Interviewer: Which surface of the target does this nanobody cover?

Designer: A helical face of an Hpt domain-containing protein from Hypnocyclicus thermotrophus, where exposed nonpolar side chains lie beside a run of acidic ones. Every structure here is computed, as is every verdict on whether binding improves, weakens or holds.

Interviewer: Here are the sequences, numbered straight along each chain, with no antibody scheme.

Target: MVIIMTNEELKKIFLENNNKILNNLDKNNDNYRQAIHKLCSIAMCFDDDIVIDLSIEIAENKENKKLVKEKLDNLNNYIQINYKNY

Starting nanobody: QVQLVESGGGLVQAGGSLRLSCAASGAVSRLSLMTWFRQAPGKEREFVAAVILRVGLTTYLPSVKGRFTISRDNAKNTVYLQMSSLKPEDTAVYYCGGFERSGGGYGEPYRYWGQGTQVTVSS

Co-folded model of the target and the binder:
Amino acid sequence: MVIIMTNEELKKIFLENNNKILNNLDKNNDNYRQAIHKLCSIAMCFDDDIVIDLSIEIAENKENKKLVKEKLDNLNNYIQINYKNY
Amino acid sequence: QVQLVESGGGLVQAGGSLRLSCAASGAVSRLSLMTWFRQAPGKEREFVAAVILRVGLTTYLPSVKGRFTISRDNAKNTVYLQMSSLKPEDTAVYYCGGFERSGGGYGEPYRYWGQGTQVTVSS
């Protein structure tokens, strides 16, 4: 029972974690690394190939802060458009 | 093409352990991620664990973190799921997944699935 999370809760947690990454872009600390690690876990729960694809690209390139910001902005926009009623 | 074959499922008592294997063959260099998902009867499939092959990053469903460990053997193109402290709610068909990222000019991301292996945990 993974109970868990309603789709609304999943979206909220994902966007909160994405914002945590964005707020720590200029740092290379445990908060940034932990939020990057969480990104993939939460993305897999969406079970959406676009969300997963963007999340892997971010995780593979976590030191490229420009790329991370670009892909997170795309990911946030994708979620707002395609998961509007969550 | 990529083929995925799971093995290692079975019946085990609560508190027991099992190790699942997923052997990948074919165009394995296309894979960026290998995963375990599970599906219990009447439920949607559920993410369990993943490893990003290029960087070795692993991630887990929160309810299995600390009990399950995903690992890989690159020489054999095989990924393992070591399951311990098993509970009846872990009962499901476990599927190995492979994920090919978008790219190559033609691509959509693509997912490969194995046939599944049954894990049954009795109380």

Each variant is compared with the parent, the best design so far. What happens with V55→I?

Designer: The binder's V55, in CDR2, rests against the target's E60. The variant comes out ahead in the prediction and becomes the parent. Isoleucine keeps that contact and also reaches the target's A59, so its extra carbon probably covers a little more of the helix. Elsewhere, the binder's F37 now meets the target's D47, and the binder's A50 meets the target's M44.

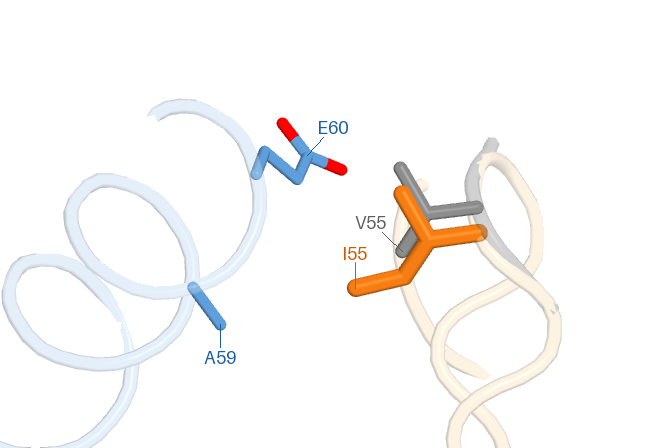
V55→I beside the target's A59 and E60, with the old side chain gray, the new one orange and target residues blue. Each close-up shows one of several predicted models, with close polar atoms joined by dashes; the description keeps to bonds found in a majority of the models.

Interviewer: What about R101→N with R111→K?

Designer: Both are in CDR3. R101 forms salt bridges with the target's D53, E57 and E60 and lies against I56, while R111 pairs with the target's D47 and D49. The prediction puts this variant far behind, with no reliable placement on the target. Asparagine loses the charge, and lysine lacks arginine's broad hydrogen-bonding tip. Either could matter.

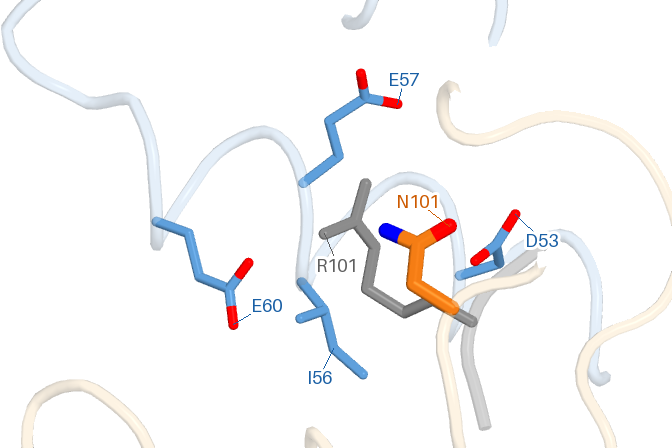
R101→N laid onto the parent's pose, with the target's D53, I56, E57 and E60.

Interviewer: And R101→L alone?

Designer: This removes the same arginine from the target's D53, I56, E57 and E60. It too comes out far behind, and the model cannot settle on a pose. Leucine offers nonpolar contact but cannot pair with acids, which may be costly in this parent.

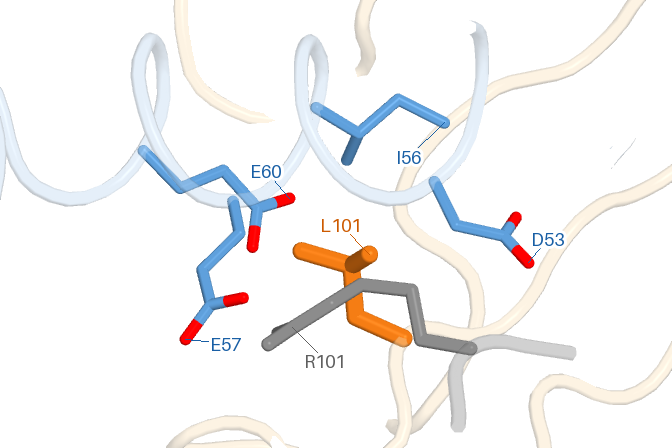
R101→L with the target's D53, I56, E57 and E60.

Interviewer: How does G103→D fare?

Designer: G103, in CDR3, has no consistent contact with the target. The variant comes out level in the prediction, so the parent stays. The aspartate makes no lasting contact either, and presumably sits too far from the target's acids to be repelled.

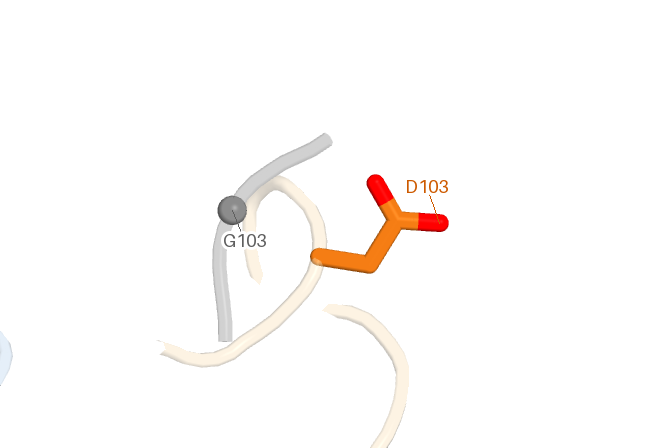
G103→D, with no target residue near enough to draw.

Interviewer: Suppose S32→A is combined with R101→L?

Designer: S32, in CDR1, only grazes the target's I56 and E60, and R101 has the salt bridges I described. The pair finishes about even with the parent and is not kept. A32 brushes the target's E60, L101 lies against its D53 and I56, and the binder's F99 loses touch with I56. The contacts don't explain why adding S32→A offsets the predicted cost of the leucine, but the arginine is evidently dispensable in some settings.

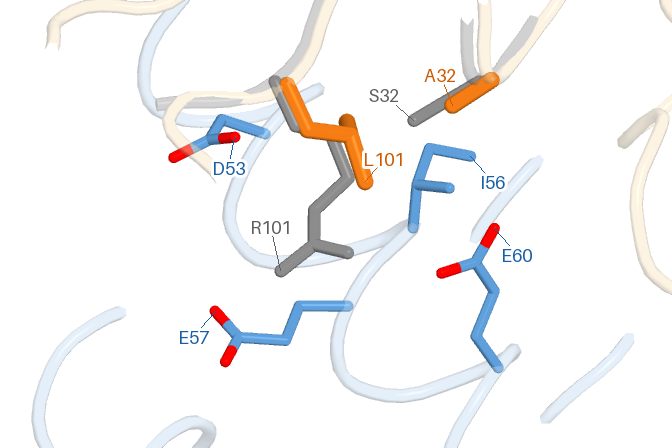
R101→L and S32→A, with the target's D53, I56, E57 and E60.

Interviewer: What of A50→L with I55→Y?

Designer: In CDR2, A50 touches the target's M44, and I55 touches its A59 and E60. This variant lands far behind in the prediction, without a dependable pose. Both substitutions add bulk where the surfaces already meet, so crowding is plausible, though I can't assign it to either.

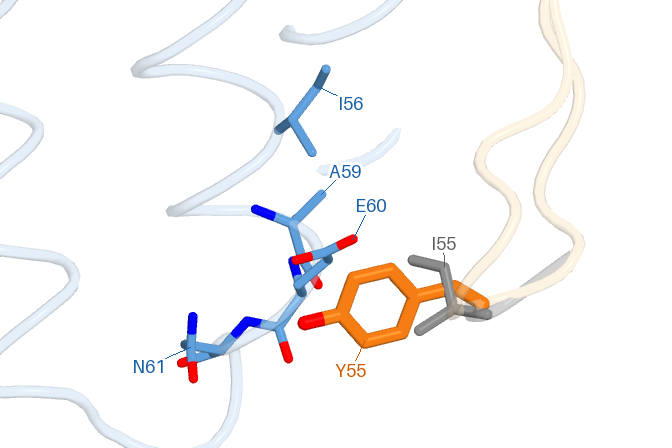
I55→Y laid onto the parent's pose, with the target's I56, A59, E60 and N61.

Interviewer: And R54→N together with R111→F?

Designer: R54, in CDR2, lies along the target's E60, pairing with its charge and hydrogen bonding to its backbone. R111 bridges to the target's D47 and D49. The variant comes out well behind, and no convincing complex emerges. Losing positive charge opposite acids is a likely cause, but the two losses can't be separated.

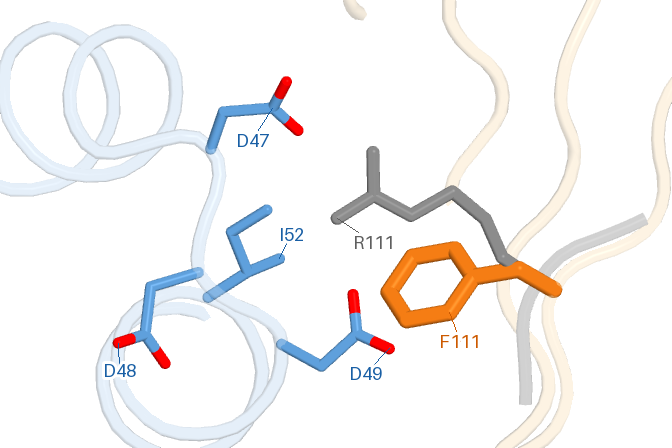
R111→F laid onto the parent's pose, with the target's D47, D48, D49 and I52.

Interviewer: Where does L33→R with R111→K land?

Designer: L33, in CDR1, sits against the target's M44 and I56, and R111 again starts from its pairing with D47 and D49. The prediction leaves this variant far behind, its position unresolved. Arginine at 33 would press a charge into a nonpolar patch, and lysine at 111 may fit the aspartates less well. Neither is tested alone.

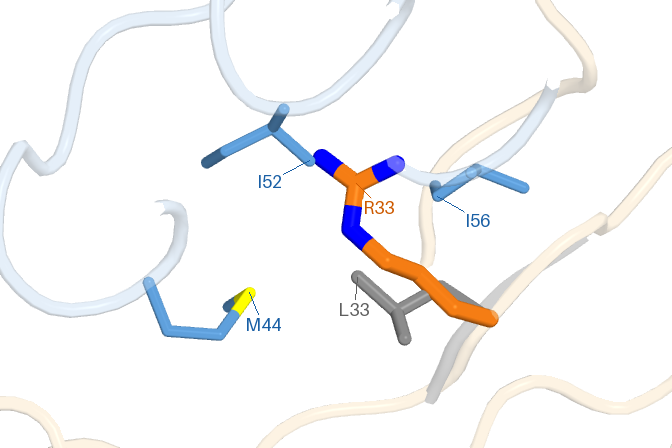
L33→R laid onto the parent's pose, with the target's M44, I52 and I56.

Interviewer: What does Y110→K do?

Designer: Y110, in CDR3, makes no lasting contact with the target. The variant comes out neither ahead nor behind, and the parent is retained. Lysine finds no steady partner, and the binder's R54 loses its hydrogen bond to the backbone of the target's E60. Positive charge without a partner seems to add little.

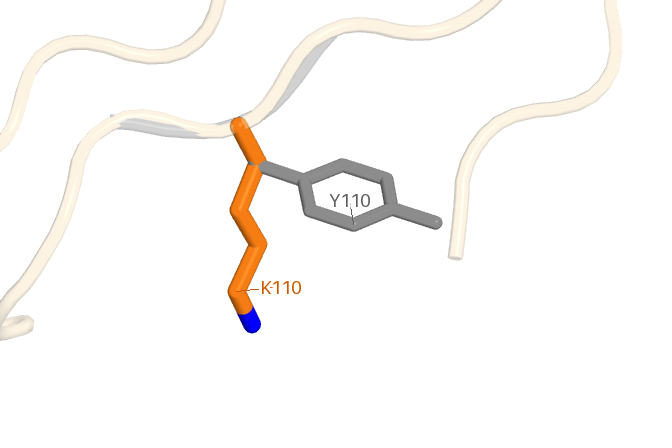
Y110→K, with no target residue close enough to show.

Interviewer: How about F99→R?

Designer: F99, in CDR3, lies across the target's D49, I52, D53 and I56. With arginine, the design falls far behind in the prediction and has no trustworthy pose. Although acids are nearby, arginine may be unable to fit its wide tip among them while replacing the ring's contact with the isoleucines.

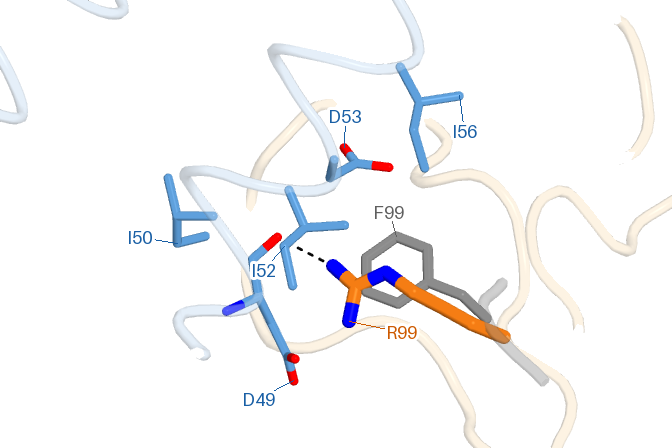
F99→R with the target's D49, I50, I52, D53 and I56.

Interviewer: And R111→Q by itself?

Designer: This replaces the arginine that bridges to the target's D47 and D49. It comes out far behind, with no stable placement predicted. Glutamine can hydrogen bond but is neutral, so this single substitution suggests that the parent relies on those salt bridges.

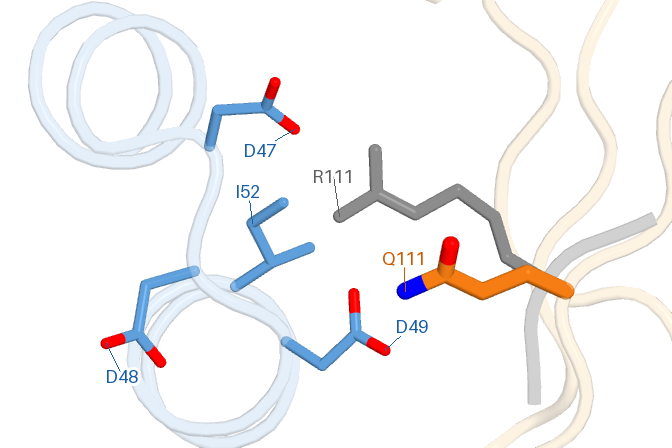
R111→Q laid onto the parent's pose, with the target's D47, D48, D49 and I52.

Interviewer: What happens with S32→T and T59→N?

Designer: The binder's S32 skims the target's I56 and E60. Its T59, in CDR2, touches and hydrogen bonds to the target's S41. Together the substitutions put the design far behind in the prediction, and its pose is uncertain. Threonine adds a branch at 32, and asparagine makes 59 more polar beside a partly nonpolar surface. Either might disturb the fit.

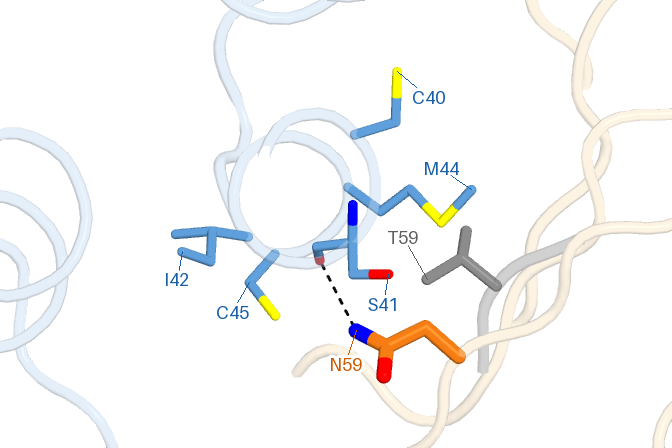
T59→N with the target's C40, S41, I42, M44 and C45.

Interviewer: What about R111→H?

Designer: Again the starting point is the arginine paired with the target's D47 and D49. Histidine comes out far behind, with no credible docking. It is shorter and mostly uncharged at neutral pH, so, like glutamine, it probably cannot sustain the pairing.

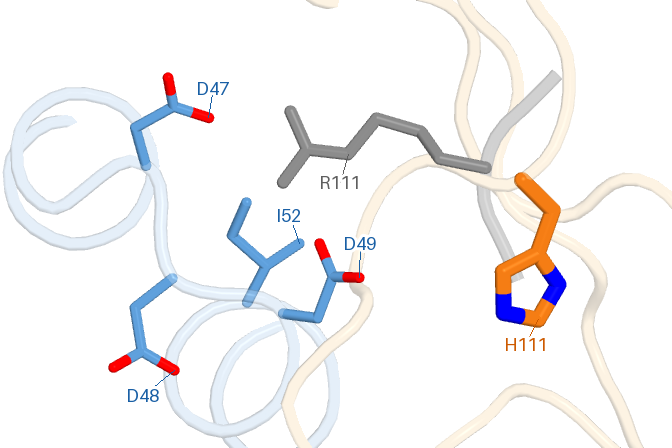
R111→H laid onto the parent's pose, with the target's D47, D48, D49 and I52.

Interviewer: And F99→M?

Designer: The ring being replaced covers the target's D49, I52, D53 and I56. In the prediction, this variant trails by a wide margin. Methionine touches only the target's I52 and D53, and the binder shifts. The binder's I52 trades the target's E60 for C40, and its T59 reaches M44, while its F37 and R45 both lose the target's D47. A flexible, neutral chain may hold this spot less firmly than the ring.

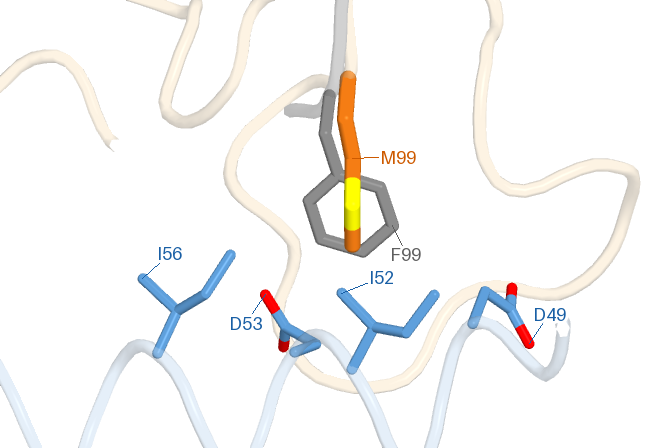
F99→M with the target's D49, I52, D53 and I56.

Interviewer: How does F99→P compare?

Designer: It gives up the same ring contacts, from the target's D49 to I56, and comes out far behind the parent. The binder adopts a different pose, with proline against the target's D48 and D49. Proline is short and constrains the backbone, so it may reshape the base of CDR3.

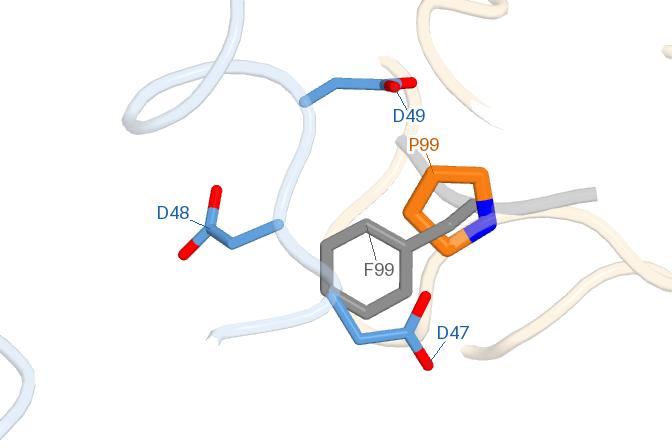
F99→P with the old binder laid onto the new pose, beside the target's D47, D48 and D49.

Interviewer: What about T59→M with F99→K?

Designer: T59 hydrogen bonds to the target's S41, and F99 spans its D49, I52, D53 and I56. This variant comes out ahead in the prediction and becomes the parent. M59 lies against the target's C40, S41 and M44. K99 forms salt bridges with the target's D49 and D53 while still touching I52. The pose shifts, bringing the binder's Y106 onto the target's I50, D53 and L54. The binder's F37 loses D47, its A50 loses M44, and its R101 no longer pairs with D53.

Interviewer: Why would lysine suit a position where arginine and methionine fall behind?

Designer: Perhaps because it has the charge methionine lacks and a slimmer tip than arginine. But it arrives with M59, whose wider nonpolar contact could be what supports the shifted pose, so neither gets the credit alone.

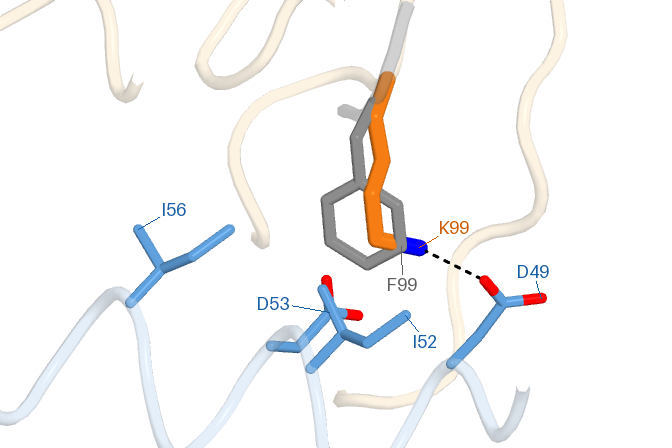
F99→K with the target's D49, I52, D53 and I56.

Interviewer: From that parent, what does R54→Y do?

Designer: The binder's R54 now simply rests against the target's E60. Tyrosine sends the design far behind in the prediction, with no well-defined pose. A stiff ring may fit poorly there, and arginine's charge could help near the glutamate even without a steady salt bridge.

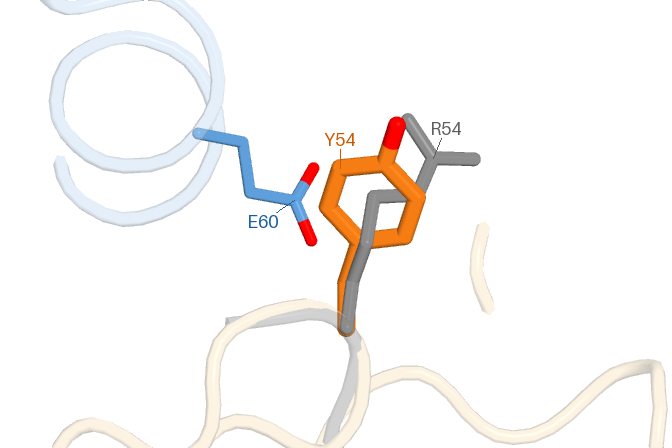
R54→Y laid onto the parent's pose, with the target's E60.

Interviewer: And G107→T?

Designer: G107, in CDR3, hydrogen bonds through its backbone to the target's D53. The variant comes out far behind, and the model finds no firm placement. Glycine permits close approach and unusual backbone angles, and a branched side chain probably interferes with one or both.

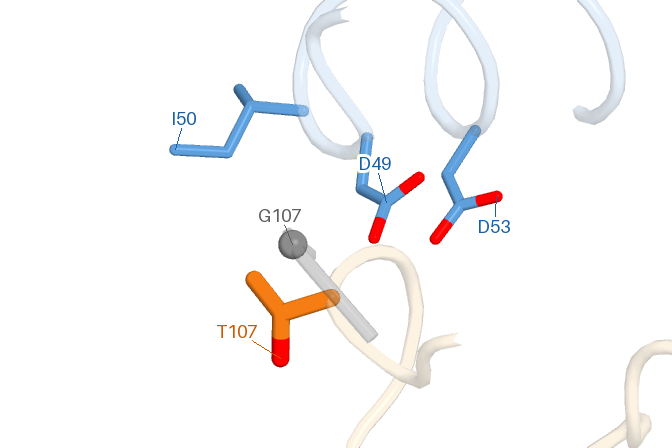
G107→T with the target's D49, I50 and D53.

Interviewer: Which design is best overall?

Designer: The one carrying V55→I, T59→M and F99→K. It comes out far ahead of the start in the prediction, though its modelled interface is only moderately certain.

Final nanobody: QVQLVESGGGLVQAGGSLRLSCAASGAVSRLSLMTWFRQAPGKEREFVAAVILRIGLTMYLPSVKGRFTISRDNAKNTVYLQMSSLKPEDTAVYYCGGKERSGGGYGEPYRYWGQGTQVTVSS

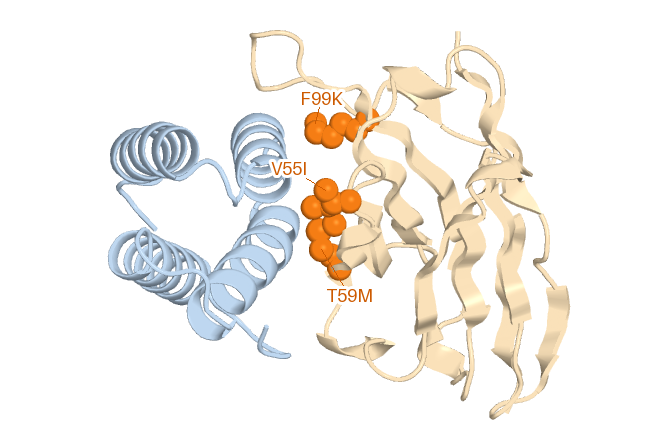
The final complex, with the target pale blue, the binder pale orange and side chains that differ from the start as orange spheres.

Interviewer: So what does this target want from a binder?

Designer: The predictions favor nonpolar side chains over the target's C40, M44, I56 and A59, supplied by the binder's L33, F47, I52, I55 and M59. Beside these, the binder's L57 and the backbone of T58 meet the target's H37.

Along the acidic stretch, they favor well-placed positive charge: the binder's K99, together with M59, is preferred for pairing with the target's D49 and D53, and its R101 and R54 face E60. The binder's Y106 covers the target's I50 and L54 and hydrogen bonds to E57 and K71, while the backbones of G107 and E108 hold the target's D53. Arginine also seems worth keeping at binder position 111, since every variant replacing it falls far behind, although its salt bridges are not among the final design's main contacts.

The predictions disfavor arginine, methionine or proline alone at binder position 99, tyrosine at 54, threonine at 107 and leucine alone at 101. Paired substitutions also warn, less firmly, against charge at 33 and large side chains at 50 and 55. Adding charge at 103 or 110, away from the target, brings no predicted gain.